Fitting a helical minibinder to an ArnR1-like protein

How do you cover a greasy, aromatic surface while satisfying the polar groups around it? That is the problem posed by our target, an ArnR1-like winged helix-turn-helix domain-containing protein from Nitrososphaerota. Nothing here is measured experimentally: structures and binding effects alike are computational predictions.

The target: MEGGLKMPNNNRTHISIIADILDTARQYSYEGYDEGAPVTHLIRKANVPHRRLSSIVSELKAYGLLSEAPDSKYRISEKGMEFLNSYNQFKGFAESFGLKV

Our 89-residue starting binder: SAAEEMLLLMLETLREIRERVLRVMSRRYRAAEARGSEGGRAKIKRLRRQRRDVERAYRRLKSKLLTQLAEVRAERAEEEEEEEEEEEQ

Backbone model:
């Protein structure tokens, strides 16, 4: 039976919110131009209140996982890419055992 | 600091998720052992492989977070030394 396990998650973990933000910034770095994600798009895609997002983005800059680009845009750094890839691998394992991360 | 607190929270969350994964795996391992050799042998082999992969992924992510935490702490220590030197002069 290949039916997937469905685990509703009304409260996302802090690390999963960070991963969503990093993933959004990565998507905006994939085109031929190095523009970055506008903060308004991070808010919409991460689905968290604006003040919470602003705090998290400030911290991610301090960690060096995001970098600020002109016009209040944000790009994922190389450290951020490595973190996101490692997190996604770990998340995949946890989900294969029926856990929501 | 806010950066330090955020990294510590991420490390704690990661540890908790790992513990939950390992508990699920332990239950499945014991169930496979209890059922006997035919049905359980392949599953035990798969669970051992999966445990190694989970532990490796956990260690990689934890190591990246610990490195970031050490960098944040080093920057704070440097800032505190600069403030003390300015006050002494």
């Amino acid at each position: 039976m290949e039916g997937g396990l469905k685990m509703p998650n009304n409260n996302r973990t802090h690390i999963s919110i960070i991963a969503d933000i990093l993933d959004t910034a990565r998507q905006y770095s994939y085109e031929g131009y190095d523009e970055g994600a506008p903060v308004t798009h991070l808010i919409r895609k991460a689905n968290v209140p604006h003040r919470r997002l602003s705090s998290i983005v400030s911290e991610l800059k301090a960690y060096g996982l995001l970098s600020e680009a002109p016009d209040s845009k944000y790009r994922i750094s190389e450290k951020g890419m490595e973190f996101l890839n490692s997190y996604n691998q770990f998340k995949g394992f946890a989900e294969s055992f029926g856990l929501k991360v | 600091s806010a950066a330090e607190e955020m990294l510590l929270l991420m490390l704690e969350t990661l540890r908790e998720i790992r513990e939950r994964v390992l508990r699920v795996m332990s239950r499945r391992y014991r169930a496979a052992e209890a059922r006997g050799s035919e049905g359980g042998r392949a599953k035990i082999k798969r669970l051992r492989r999966q445990r190694r992969d989970v532990e490796r992924a956990y260690r990689r992510l934890k190591s990246k977070l610990l490195t970031q935490l050490a960098e944040v702490r080093a920057e704070r220590a440097e800032e505190e030394e600069e403030e003390e030197e300015e006050e002494e002069q």

Two binder helices lie across the target's hydrophobic F83, F90, F93, F97 and L99. Nearby, the target offers hydrogen bonds and charges through H14, E59, Y63, K79 and E82. Each round edits the current lead, the best binder so far, beginning with the starting design.

Round 1. We begin with V to A at position 21, which may well bind as tightly as the current lead, according to the prediction. In the first helix, valine rests against the target's A94, F97 and L99; alanine only grazes the last two. That packing appears dispensable, but with no gain, valine stays.

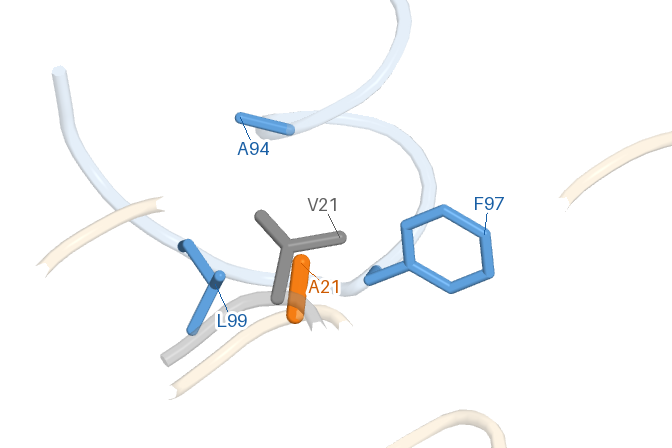
V to A at position 21, with the old side chain gray, the new one orange, and target A94, F97 and L99 blue. Here and below, any dashes link polar atoms that lie close in one sampled model; some don't hold up in repeat predictions, and the text doesn't count them.

Round 2. After M to V at position 6 and Q to F at position 50, predicted affinity decreases relative to the current lead. Methionine had touched the target's H14, I18, I56, E59 and Y63, and glutamine its F97. The variant cannot be placed reliably, so contacts cannot explain the loss. Neither edit is kept.

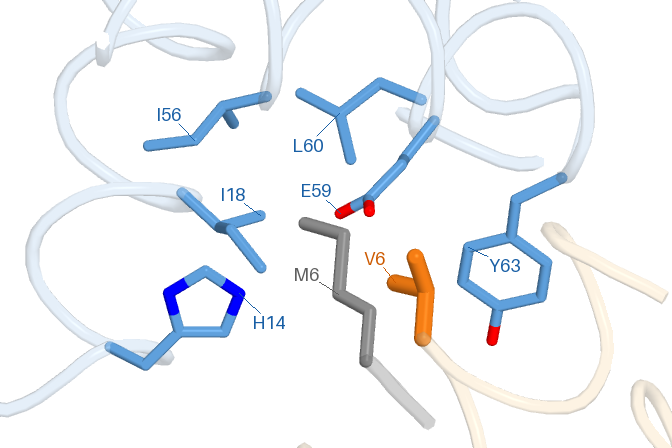
M to V at position 6, with target H14, I18, E59 and Y63.

Round 3. The variant with L to F at position 9 and I to L at position 17 loses predicted affinity and is dropped. The original leucine meets the target's H14, and the isoleucine its F90 and V101. With no trustworthy model of the new complex, the cause stays open.

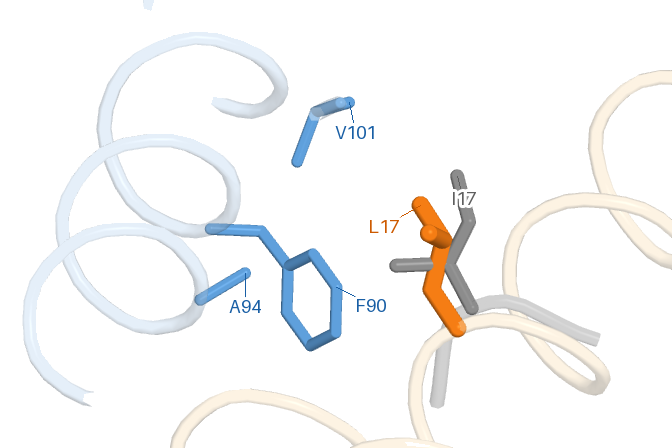
I to L at position 17, with target F90, A94 and V101.

Round 4. Taken alone, K to Y at position 64 is expected to bind about as tightly as the current lead. This second-helix position trades a salt bridge with the target's E82 for packing against its F83 and a hydrogen bond to its K79 backbone. Two hydrogen bonds to target Y63 also disappear. Gains and losses may cancel, and lysine stays.

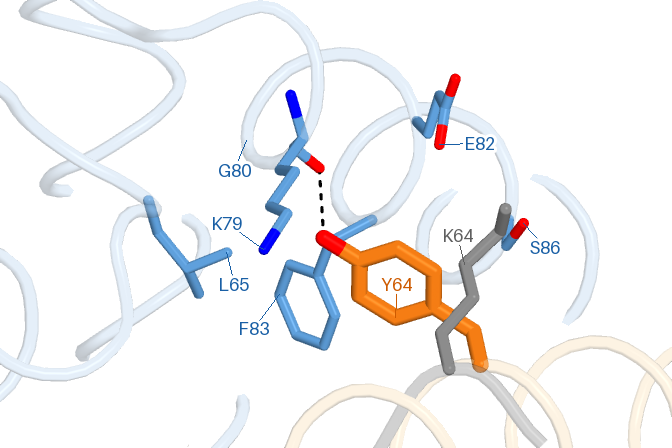
K to Y at position 64, with target K79, E82 and F83.

Round 5. Following R to S at position 20, computed affinity is maintained. Both residues touch the target's L99, suggesting that arginine's length and charge are not essential here. The current lead stands.

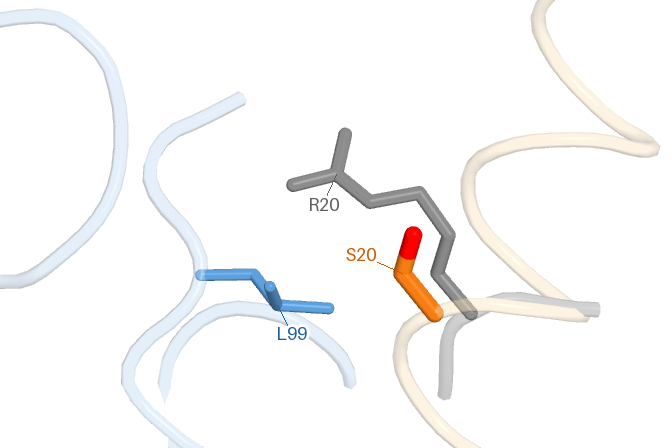
R to S at position 20, beside target L99.

Round 6. With V to I at position 24 and K to V at position 64, the binder gains a great deal of predicted affinity. Isoleucine brings an extra carbon to the same target residues, F97 and L99. Valine at 64 gives up the salt bridge and lies against target E82 and F83. Elsewhere, the binder's Q68 and V72 settle against target Y63, and its L61 shifts from target F83 to F90. Better hydrophobic fit is plausible, though we cannot divide the credit. Both edits enter the current lead.

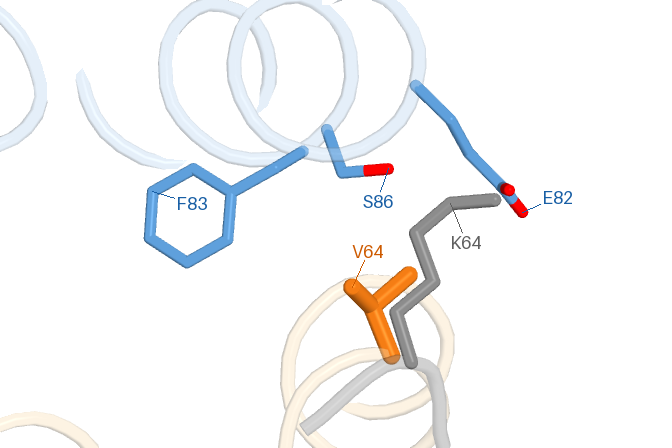
K to V at position 64, with target E82, F83 and S86.

Round 7. On its own, R to Y at position 28 is predicted to bind far less tightly than the current lead. Either side chain contacts the target's F97, so offering it an aromatic partner is evidently not enough. The binder's Q68 loses its hydrogen bond to target K79, but the contacts hardly explain so large a drop. Arginine stays.

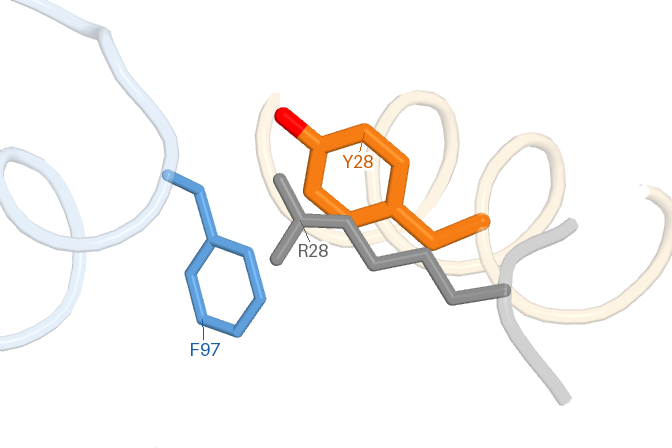
R to Y at position 28, beside target F97.

Round 8. After E to D at position 71, modelled affinity falls below the current lead's. The salt bridge to the target's K79 survives, but the binder's Q68 loses its hydrogen bond to that lysine and its packing against target Y63. Perhaps the shorter acid disturbs this polar network. We keep glutamate.

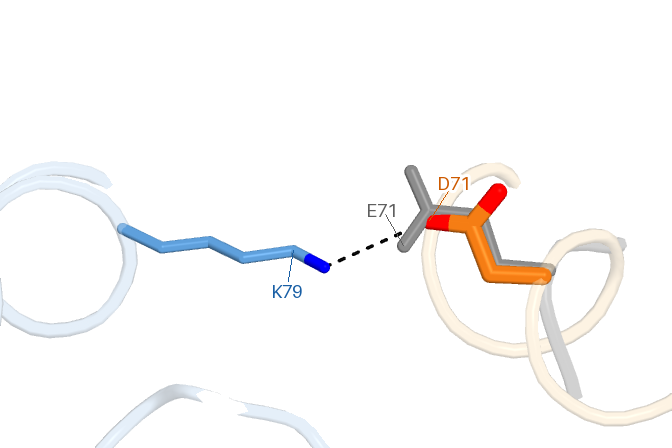
E to D at position 71, beside target K79.

Round 9. The variant with M to N at position 6 gains predicted affinity. By now, methionine touches only the target's E59. Asparagine keeps that contact, adds a hydrogen bond to it, and reaches target H14. A small amide probably suits these polar neighbors better, and this variant becomes the current lead.

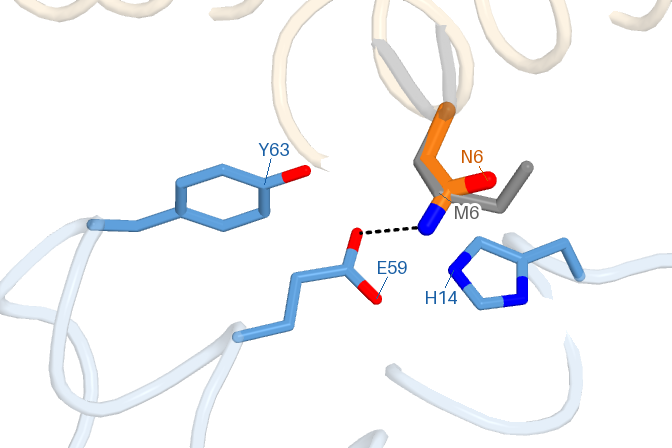
M to N at position 6, with target H14, E59 and Y63.

Round 10. Together, A to I at position 3 and M to F at position 10 are expected to weaken binding greatly. Isoleucine touches the target's A62 and Y63 but lacks alanine's backbone hydrogen bond to the latter. Phenylalanine, like methionine, meets target H14, I15 and I18, while the binder's N6, T13 and V72 each lose a contact. Added bulk at either position may unsettle the fit, and we keep neither.

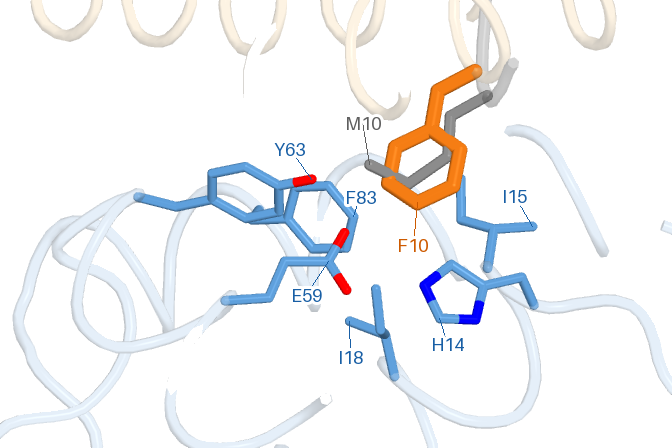
M to F at position 10, with target H14, I15 and I18.

Round 11. Following V to I at position 21 and L to K at position 61, predicted affinity drops steeply, and no dependable binding arrangement emerges. Valine had contacted the target's A94, F97 and L99, and leucine its S86, Y87 and F90. Burying lysine's charge could be costly, as could crowding at 21, but both are conjecture. The pair is discarded.

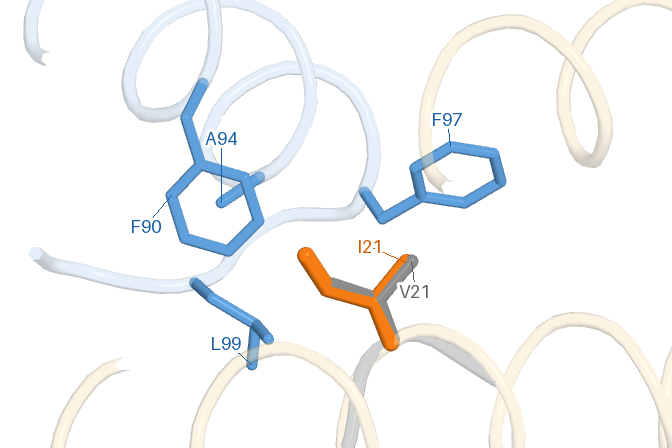
V to I at position 21, laid onto the earlier design's pose, with target F90, A94, F97 and L99.

Round 12. With R to Q at position 28, the binder keeps its computed affinity. Glutamine still lies against the target's F97, although binder Q68 loses its hydrogen bond to the target's Y63 backbone. Recalling tyrosine, we might infer that a slim, flexible side chain matters more here than charge. The current lead is unchanged.

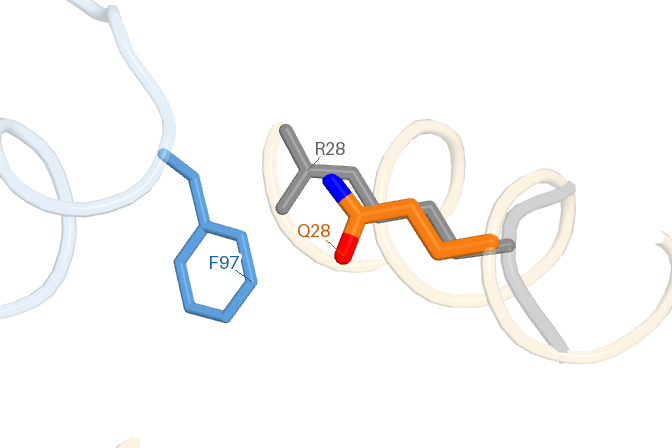
R to Q at position 28, beside target F97.

Round 13. Combining R to F at position 60 with V to I at position 72 is predicted to loosen binding. Phenylalanine contacts the target's E82, F83 and S86, but cannot make arginine's hydrogen bonds to target S86 and Q89. Isoleucine loses valine's steady hold on target Y63. Either loss could matter, and neither edit goes forward.

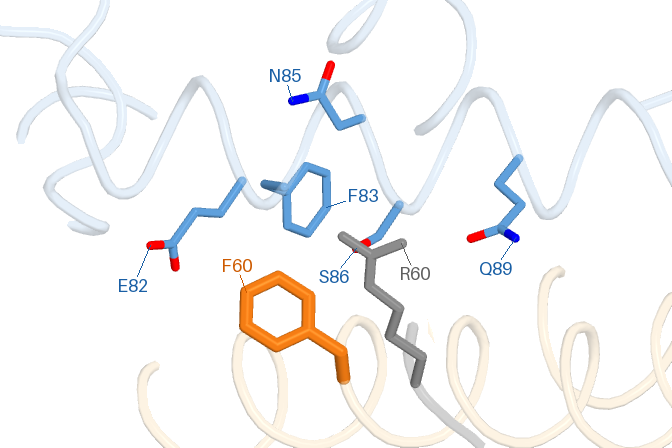
R to F at position 60, with target E82, F83, S86 and Q89.

Round 14. After I to T at position 17 and D to N at position 53, modelled affinity holds level with the current lead's. Threonine retains contact with the target's F90 and V101, and asparagine with its F93. Similar shapes may be enough despite the altered polarity. The pair is not adopted.

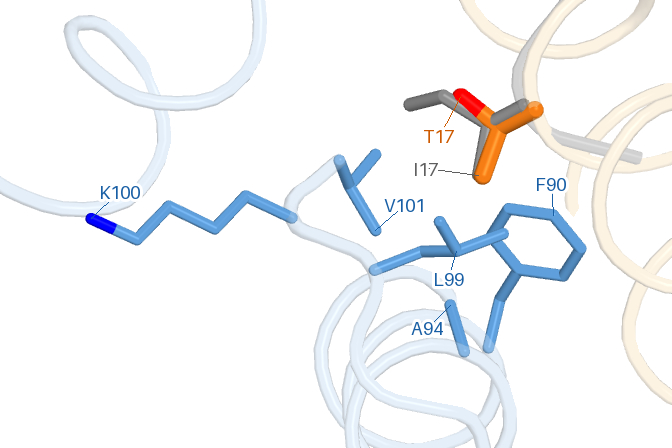
I to T at position 17, with target F90 and V101.

Round 15. The variant with E to R at position 75 retains its predicted affinity. Glutamate only brushes the target's A62, whereas arginine hydrogen-bonds to that residue's backbone. At the interface's edge, competition from water may leave such a bond worth little. Glutamate stays.

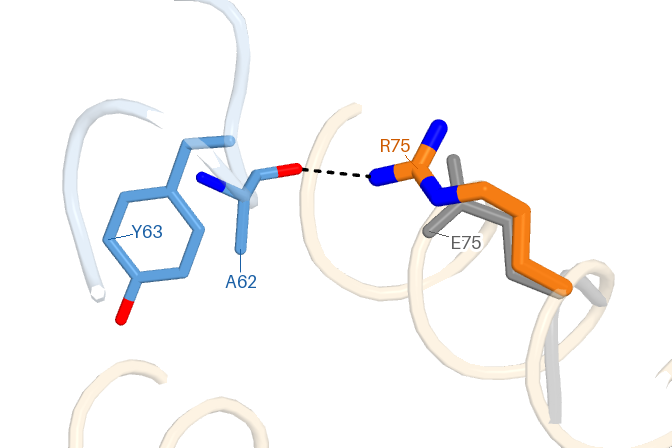
E to R at position 75, with target A62 and Y63.

Round 16. Taken together, N to M at position 6 and I to V at position 24 give far weaker predicted binding than the current lead. Both restore starting residues. Methionine adds contact with the target's I18 but forfeits the hydrogen bond to its E59, while valine loses target L99. The binder's V64 is still present, so it seems insufficient by itself to sustain the gains. We drop both edits.

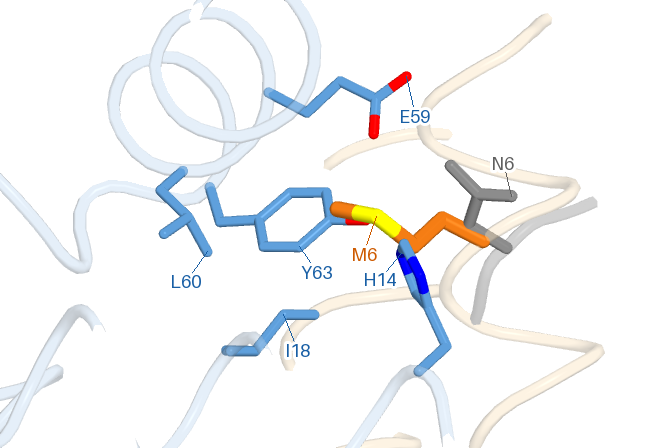
N to M at position 6, with target H14, I18 and E59.

Round 17. Following N to S at position 6 and L to V at position 65, computed affinity is maintained. Serine hydrogen-bonds to both the target's H14 and E59, while valine scarcely reaches leucine's partner, target F83. The edits may each be neutral or may offset one another. The current lead stands.

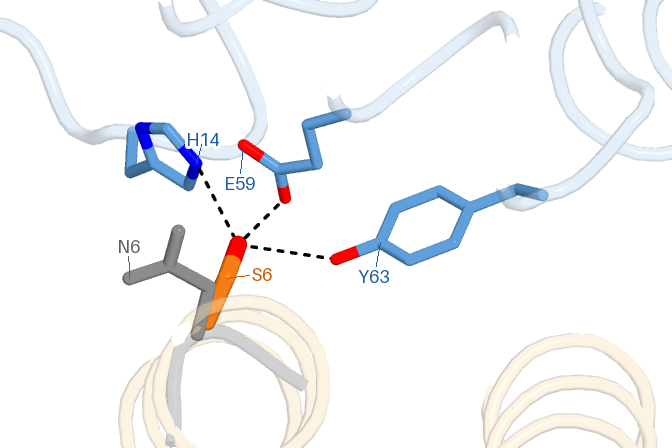
N to S at position 6, with target H14, E59 and Y63.

The best design overall comes from round 9 and is predicted to bind far more tightly than the start. It carries M to N at position 6, V to I at position 24 and K to V at position 64.

Its sequence: SAAEENLLLMLETLREIRERVLRIMSRRYRAAEARGSEGGRAKIKRLRRQRRDVERAYRRLKSVLLTQLAEVRAERAEEEEEEEEEEEQ

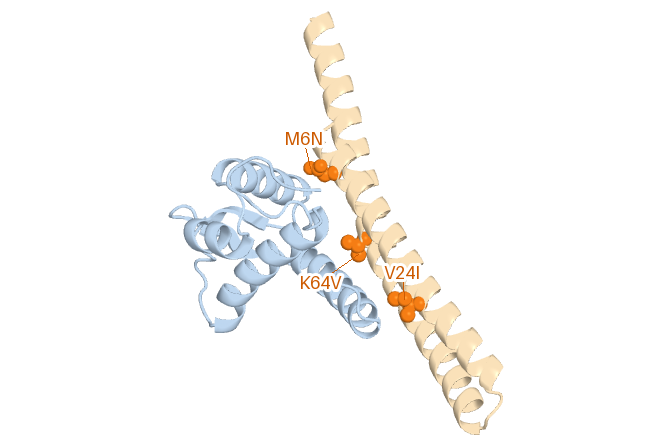
The final complex, with the target pale blue, the binder pale orange and side chains that differ from the start as orange spheres.

So what does this target want? The predictions favor a hydrophobic center, with binder L14, I24, M25, V54, Y58 and L61 covering target F90, F93, F97 and L99. They favor I24 and V64 as a pair in the binder, and tolerate smaller residues at 17, 20 and 21.

Around that center, they favor a small hydrogen-bonding residue at position 6 for target H14 and E59, and a flexible side chain at 28. They also favor keeping binder R60 for target S86 and Q89, and binder Q68 and E71 for the target's Y63 and K79 region.

They discourage tyrosine at 28 and a shorter acid at 71. Judging only from paired edits, they also caution against added bulk at 3 and 10, phenylalanine at 60 and a charge at 61.